# Minibinder design against an HPt domain-containing protein

The target is an HPt domain-containing protein from a Candidatus Competibacteraceae bacterium, and the sequence used may cover just one domain: MMKPSEVLNVSQALAAAGDDLMIAEDLLKRFLVILTTAHVDLETARTLSDEEELRYRVHRLCSGGLYLGFEQVGMAARILETHLKNSASPGEIAIAWTELNEAIQAVLEVGEDGLLAQLRDEY

The starting binder is a 65-residue minibinder: SLSIKERAREIIAETERRLAAARPSSDDEEARARRISSIIRRLEAAIRDDDEDAIFVKFDYLKNL

Modelled complex:
């Protein structure tokens, strides 16, 4: 089980924003909107068999997560993206899918106020 | 079929046009304009560095202003 301090690499989040707290907060808030709807958006793309949309949304989670310091989200999204590109087995995709959703939920359980507090405490 | 770098250059040009046309009337509006300008400069640097993750994140920020 991830601790609240393990879901965000605060130093990286600040560095991504050029050490500007307001920019870091804006980037964080925008990414949280993406995470809030991610499960529904990914499931919708999968149900519609829209492979281009699914890969786009997984790539967005990968790039945003890795760059903004949500390392577990970014790494789990990278694994899922790789499996989708390589046509991995349904079992491999299901495991990666579950791990990505768990990483996202860990971030959402800390929530916006908790994450903003972490940024402000280290700034 | 524009690459992410080409799309990023287009959003930079569009955003710069909007900033040039803007007439901030408060400290908050001026601070917002400075933040947007800072993001533009960082996106330009990400393009120069071919840092795809940074390009995507900053492009998405500007796209959704």
């Amino acid at each position: 089980m991830m601790k609240p301090s393990e879901v965000l690499n605060v130093s990286q989040a600040l560095a991504a924003a050029g050490d500007d707290l307001m920019i870091a907060e804006d980037l964080l808030k925008r990414f949280l909107v993406i995470l809030t709807t991610a499960h529904v958006d990914l499931e919708t793309a999968r149900t519609l068999s829209d492979e281009e949309e699914l890969r786009y949304r997984v790539h967005r989670l990968c790039s945003g997560g890795l760059y903004l310091g949500f390392e577990q989200v970014g790494m789990a999204a990278r694994i899922l993206e790789t499996h989708l590109k390589n046509s991995a087995s349904p079992g491999e995709i299901a495991i990666a899918w579950t791990e990505l959703n768990e990483a996202i939920q860990a971030v959402l359980e800390v929530g916006e106020d908790g994450l903003l507090a972490q940024l402000r405490d280290e700034y | 079929s524009l690459s992410i770098k080409e799309r990023a250059r287009e959003i930079i040009a569009e955003t710069e046009r909007r900033l040039a046309a803007a007439r901030p009337s408060s400290d908050d509006e001026e601070a917002r304009a400075r933040r947007i300008s800072s993001i533009i400069r960082r996106l330009e640097a990400a393009i120069r560095d071919d840092d795809e993750d940074a390009i995507f994140v900053k492009f998405d920020y500007l796209k959704n202003l």

The site is almost entirely helical. One part comprises target A17, loop residue G18, M22, I23, D26, L27, R30 and I34; the other comprises target Y56, H59, R60, C62, S63, G64, L66, Y67 and L68. The starting binder meets it mainly through helix 3, with R35 reaching in from helix 2.

All structures and changes in binding described here come from computation, not experiment. Each step makes one or more replacements in the template, meaning the best design so far, and is compared with it.

## Step 1: D53T

D53T is computed to be strongly unfavorable. In the template, D53 on binder helix 3 rests against target S63 and hydrogen-bonds to it. The variant has no reliably modelled bound structure, so any explanation is an inference: threonine branches close to the backbone and may be unable to reproduce that geometry. D53 stays.

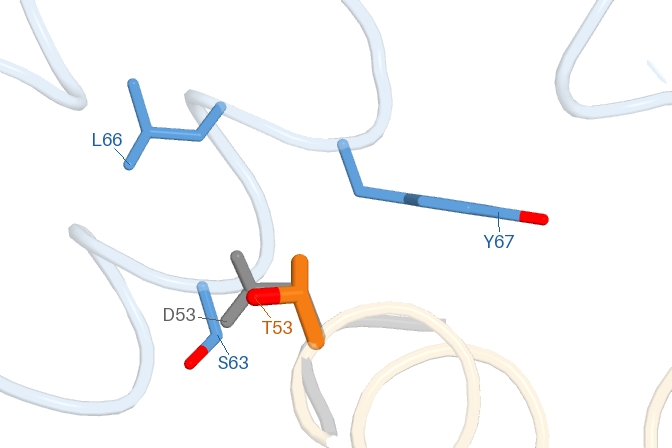
D53T near target S63, L66 and Y67, with the old side chain gray, the new one orange and target residues blue, as in all close-ups. Here and below, any dashes link polar atoms that lie close in one sampled model; the text counts only contacts that most of the models share.

## Step 2: D49R

With D49R, computed binding goes down sharply. Binder D49, on helix 2, has no persistent contact with the target, yet the arginine variant cannot be placed with confidence. The contacts do not explain this, though reversing a charge could disturb the binder's own fold. The template is unchanged.

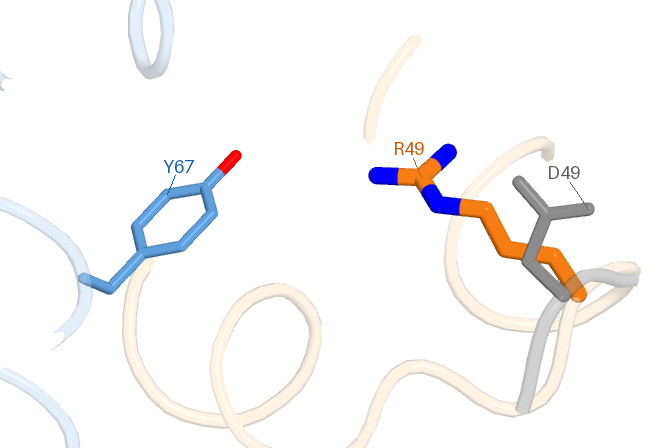
Binder D49R, shown with target Y67.

## Step 3: A54E/Y61V

The predicted effect of A54E/Y61V is strongly negative. Both positions are on binder helix 3: A54 sits against target Y67, while Y61 lies across target D26, L27 and R30 and hydrogen-bonds to D26 and R30. No dependable complex emerges. Glutamate may crowd a close contact and valine may leave a broad surface uncovered, but their effects cannot be separated. Neither is kept.

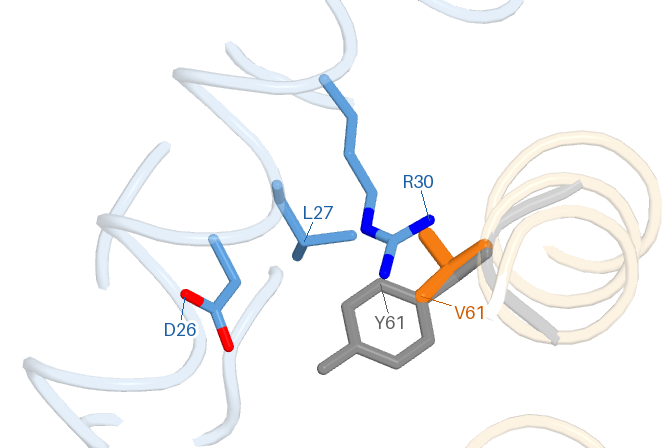
Y61V beside target D26, L27 and R30, with the variant laid onto the earlier design's pose.

## Step 4: V57I/K58H

V57I/K58H makes the modelled interface deteriorate greatly. On binder helix 3, V57 nestles against target Y67 and L68, and K58 hydrogen-bonds to target Y67 and the backbone of A16. The variant's binding mode is uncertain. Either the extra bulk of isoleucine or the shorter reach of histidine could be responsible, and both are dropped.

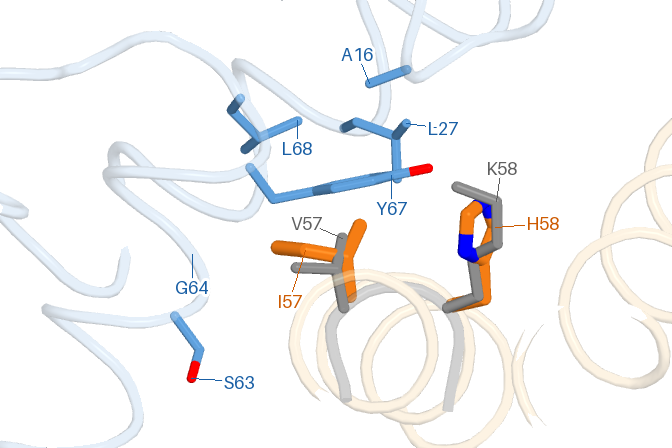
V57I/K58H among target A16, L27, S63, G64, Y67 and L68.

## Step 5: R42K/D53E/K58Y

R42K/D53E/K58Y leaves computed binding about level. Binder K42, like the arginine before it, only grazes the region around target A17 and G18. Binder E53 gives up the hydrogen bond to target S63, but adds contact with L66 and Y67 and a salt bridge to R78. Binder Y58 preserves the lysine's hydrogen bonds and also meets target L27. Gains and losses may cancel, and the template stays.

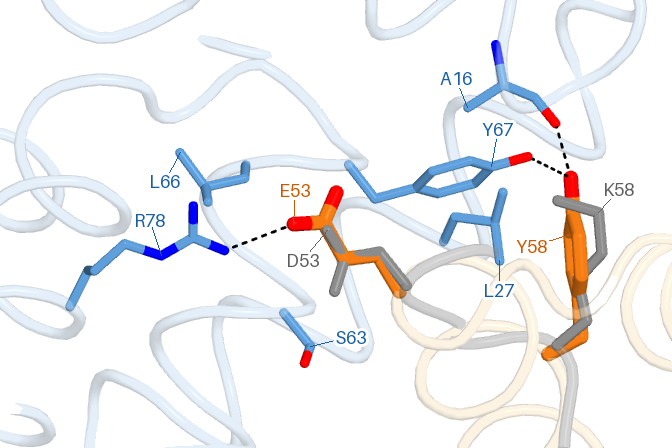
D53E and K58Y with target A16, L27, S63, L66, Y67 and R78.

## Step 6: S38T/F56W/N64H

With S38T/F56W/N64H, the modelled interface improves. On binder helix 2, T38 settles against target I23, which serine only brushed. On helix 3, W56 retains the phenylalanine's contacts with target Y56, H59 and S63, loses that with R60, and gains a hydrogen bond to H59, something a phenyl ring cannot offer. Binder H64 leans on target R30 in place of a backbone hydrogen bond.

Elsewhere, binder D53, V57 and D60 pick up target Y67, L27 and R30 respectively, while binder K58 loses its bond to target A16. Fuller packing plausibly explains the gain, although no single replacement can be credited. The variant becomes the template.

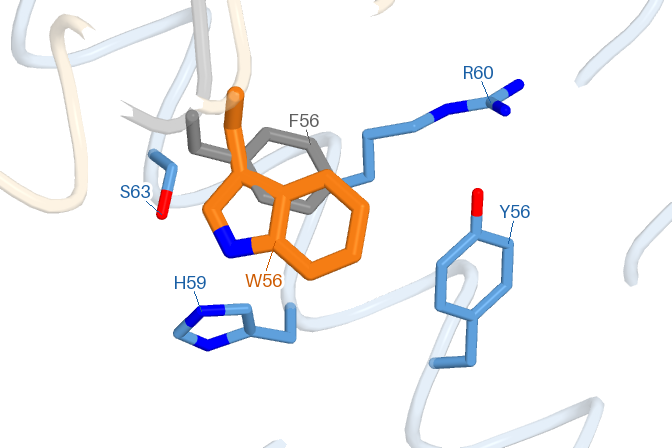
F56W against target Y56, H59, R60 and S63.

## Step 7: E52A/D53N

Computed binding falls steeply with E52A/D53N. These neighbors on binder helix 3 hydrogen-bond to target H59 and S63 respectively. Alanine cannot make the first bond, asparagine alters the group making the second, and both remove a negative charge. Without a trustworthy structure the cause remains open. Neither is carried forward.

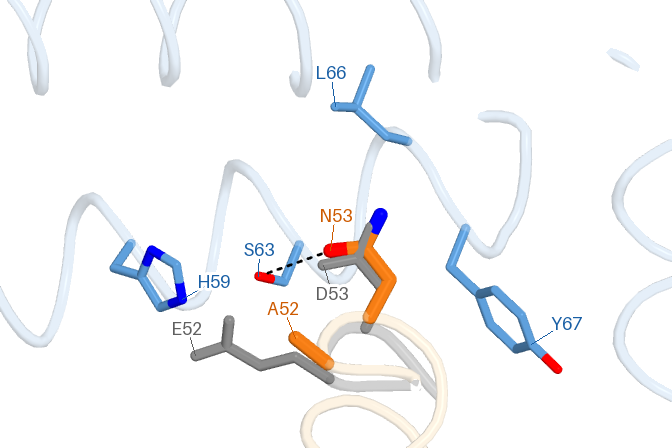
E52A/D53N near target H59, S63, L66 and Y67.

## Step 8: I39F/E52N/A54L

I39F/E52N/A54L is computed to be highly unfavorable. In the template, binder I39 on helix 2 touches target I23, binder E52 bonds to target H59, and binder A54 abuts target Y67. The variant enlarges both nonpolar side chains and neutralizes the acid, and its placement is unresolved. Crowding or a weaker polar contact could each contribute. The template stands.

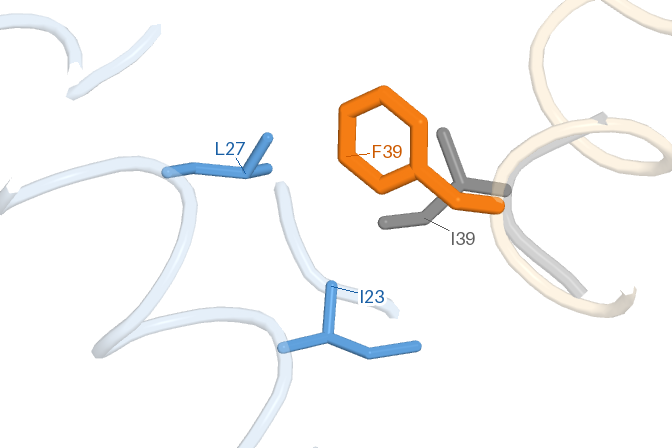
I39F beside target I23 and L27, with the variant laid onto the earlier design's pose.

## Step 9: Y61F

The predicted effect of Y61F is essentially neutral. Removing the hydroxyl costs the binder a hydrogen bond to target D26, but the ring still covers D26, L27 and R30. This suggests that the ring matters more than the hydroxyl. Y61 is retained.

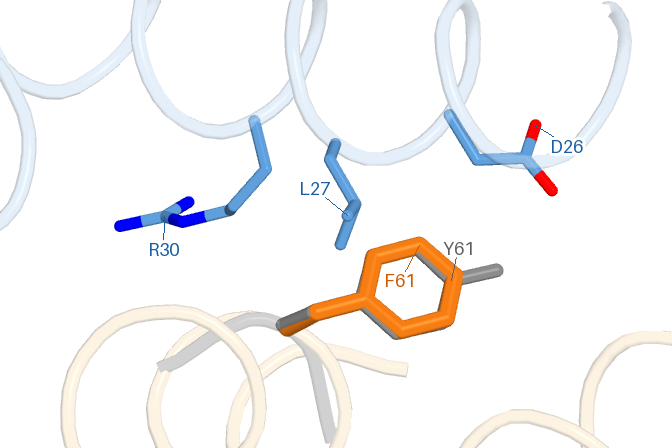
Y61F against target D26, L27 and R30.

## Step 10: D53E

For D53E alone, the modelled interface deteriorates severely. Binder D53 bonds to target S63 and touches Y67, whereas the longer acid yields no credible complex. Glutamate was tolerated in step 5, with other replacements and an earlier template, so its effect appears to depend on its surroundings. It is not adopted.

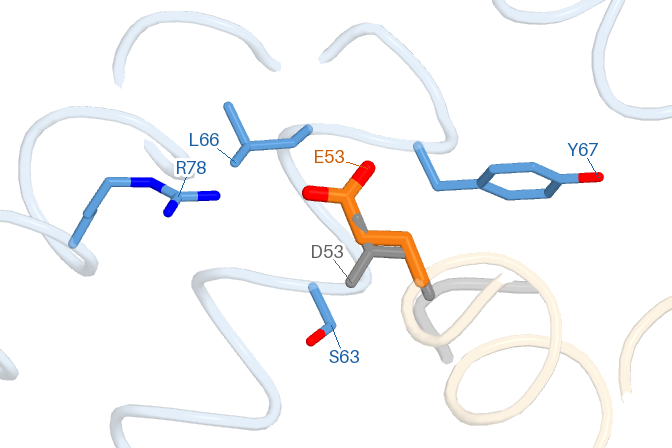
D53E with target S63, L66, Y67 and R78.

## Step 11: D53H

D53H sends computed binding up. Binder H53 keeps the hydrogen bond to target S63 and the contacts with S63 and Y67, and extends to L66. An imidazole seems to suit this mixed surface by pairing a polar nitrogen with a flat ring that can lie against nonpolar groups. Meanwhile, binder D60 trades its contact and salt bridge with target R30 for contact with I34. H53 enters the template.

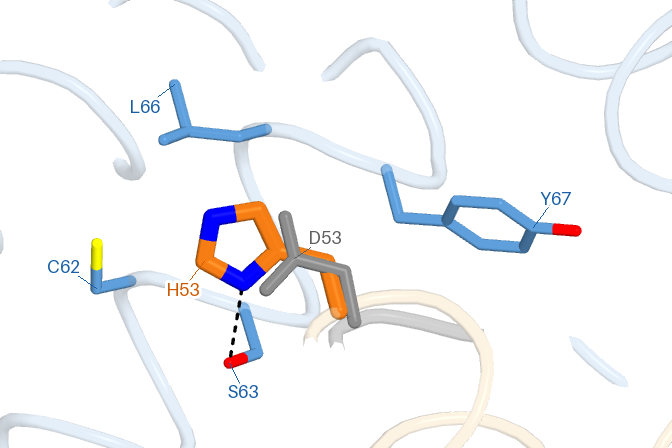
D53H beside target C62, S63, L66 and Y67.

## Step 12: K58D

The predicted effect of K58D is negative. Binder K58 hydrogen-bonds to target Y67, but aspartate only skims L27. On helix 2, binder R35 and I39 lose contact with target I23, and binder R42 shifts its hydrogen bond from the backbone of target A17 to that of A16. Since tyrosine was tolerated here in step 5, reach may matter more than positive charge. K58 stays.

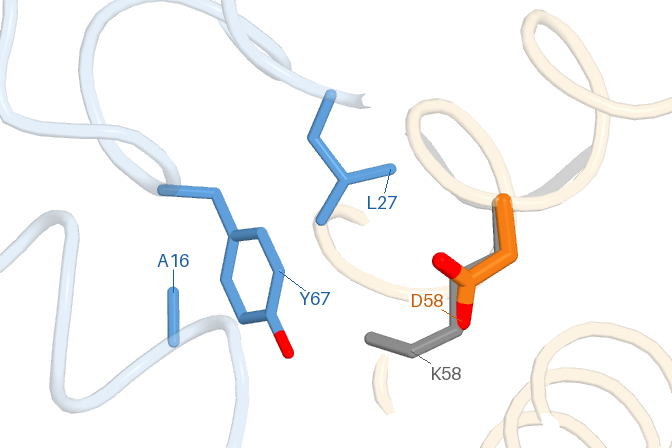
K58D near target A16, L27 and Y67.

## Step 13: E52L

E52L is computed to be very unfavorable. Leucine cannot replace the hydrogen bond from binder E52 to target H59, and the variant finds no well-defined position on the target. This replacement isolates position 52 and suggests that it needs a polar partner for the histidine. The template is unchanged.

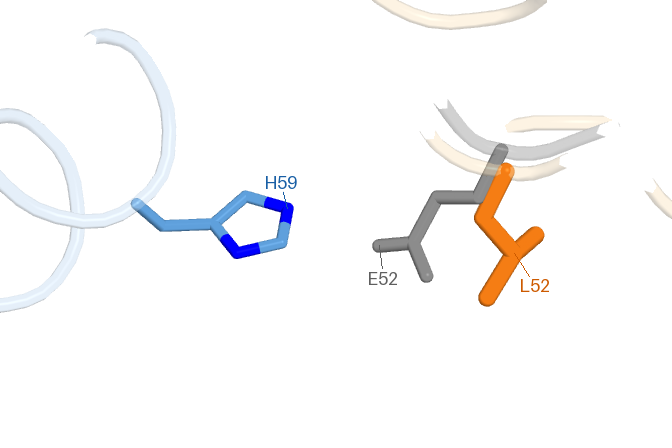
E52L next to target H59.

## Step 14: R35N

Computed binding goes down with R35N. From binder helix 2, R35 lies along target M22 and I23 and forms a salt bridge with D26. Asparagine manages only a hydrogen bond to D26. The arginine probably contributes through both its charge and its long aliphatic stem, and it is kept.

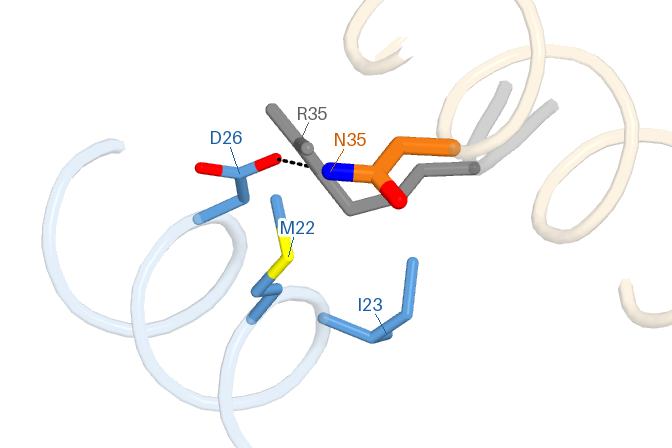
R35N with target M22, I23 and D26.

## Step 15: E52D

The modelled interface improves greatly with E52D. Binder D52 hydrogen-bonds to target H59 just as glutamate did, and the only other change is that binder H53 loses contact with target Y67. The contacts do not account for so large a gain, though a shorter acid may hold the same bond with less flexibility to give up. D52 joins the template.

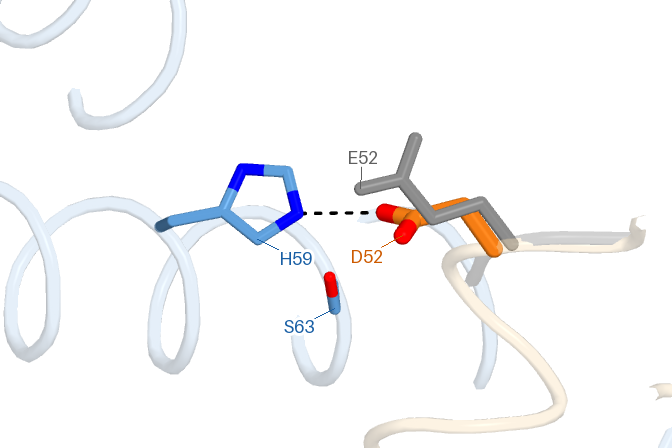
E52D beside target H59 and S63.

## Step 16: I39F

On its own, I39F has a strongly negative predicted effect. Binder F39 keeps the contact with target I23 and reaches L27, and binder K58 regains its bond to the backbone of target A16. However, binder R35 loses its salt bridge to target D26, and binder T38 and V57 lose target I23 and L27 respectively. The ring appears to win its contact by displacing its neighbors. I39 remains.

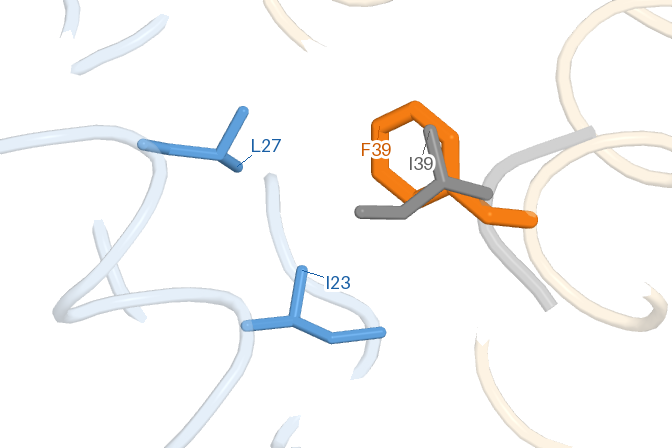
I39F against target I23 and L27.

## Step 17: I11V/A31S

I11V/A31S is computed to be favorable. Position 11, on binder helix 1, has no lasting target contact with either side chain. On helix 2, S31 makes a glancing contact with target M22 that alanine lacked, while on helix 3 Y61 loses its hydrogen bond to target D26. These changes do not explain the gain, which might arise within the binder. Both replacements are carried forward.

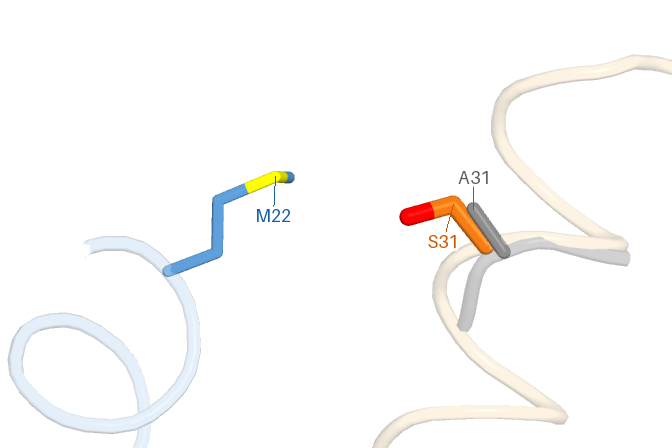
A31S near target M22.

## Step 18: L65A

L65A produces no appreciable change in computed binding. This last binder residue lies in a loop and does not engage the target consistently as leucine or alanine. Binder Y61 recovers its bond to target D26 with no evident benefit, in line with step 9. L65 stays.

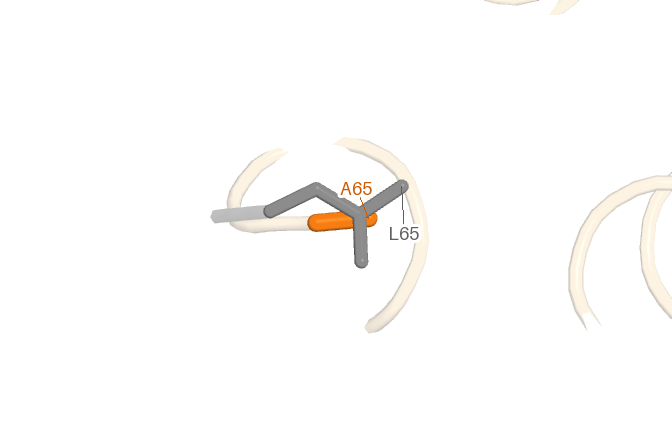
L65A, with no target residue close enough to be drawn.

## Step 19: R35E/A54S/D60P

With R35E/A54S/D60P, computed binding drops sharply. In the template, binder R35 pairs with target D26, binder A54 touches target Y67, and binder D60 meets target I34 and R60. The variant gives no reliable complex. Glutamate would face a like charge, serine adds polarity at a nonpolar contact, and proline could disrupt helix 3, so any of them may be responsible. None is kept.

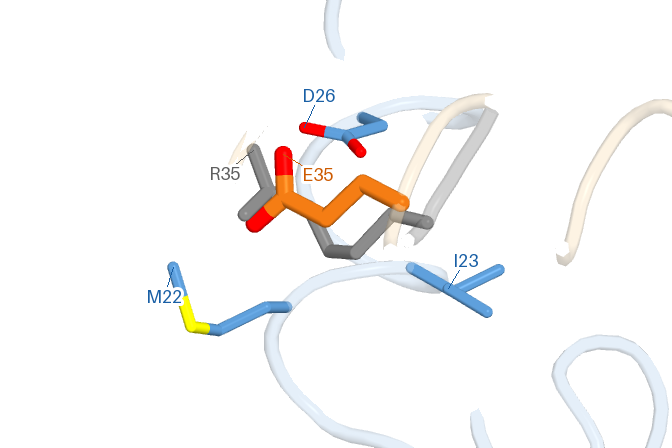
R35E near target M22, I23 and D26, with the variant laid onto the earlier design's pose.

## Final design

The best design is the template from step 17: SLSIKERAREVIAETERRLAAARPSSDDEESRARRISTIIRRLEAAIRDDDDHAIWVKFDYLKHL

It carries I11V/A31S/S38T/E52D/D53H/F56W/N64H. Its interface is modelled with confidence, and its computed binding is far better than that of the starting binder.

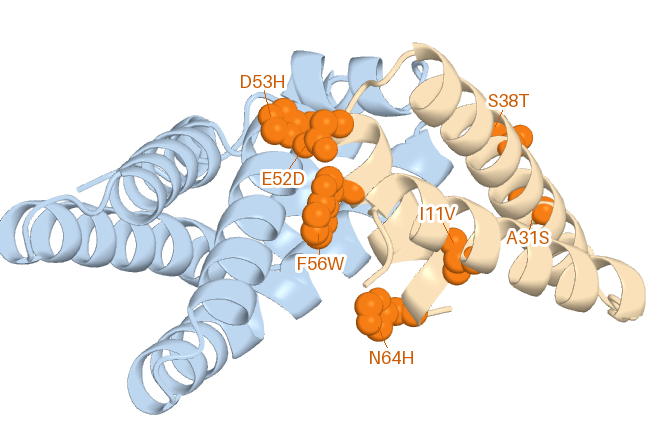
The final complex, with the target pale blue, the binder pale orange and side chains that differ from the start as orange spheres.

## What the target wants from a binder

Binder helix 3 carries most of the interface. The predictions favor a short acid at binder position 52 for target H59, and histidine at 53 to bond with target S63 while covering L66. Position 58 seems to need enough reach to bond with target Y67, and 61 is served by an aromatic ring over target D26, L27 and R30, with or without a hydroxyl.

The favored design also has W56 against target Y56, H59, R60 and S63, small nonpolar A54 and V57 by target Y67, D60 by target I34 and R60, and H64 on target R30. None of these positions was varied alone, so their individual requirements are less certain.

On binder helix 2, the predictions favor a long, positive side chain at 35, spanning target M22 and I23 to reach D26. Binder T38 and I39 complete the cover of target I23, and binder R42 bonds to the backbone of target A17.

They disfavor asparagine at binder position 35, phenylalanine at 39, arginine at 49, leucine at 52, threonine or a lone change to glutamate at 53, and aspartate at 58. An added contact is not enough in itself: the predictions tend to favor side chains that hold the bonds to target H59 and S63 and add packing without dislodging their neighbors.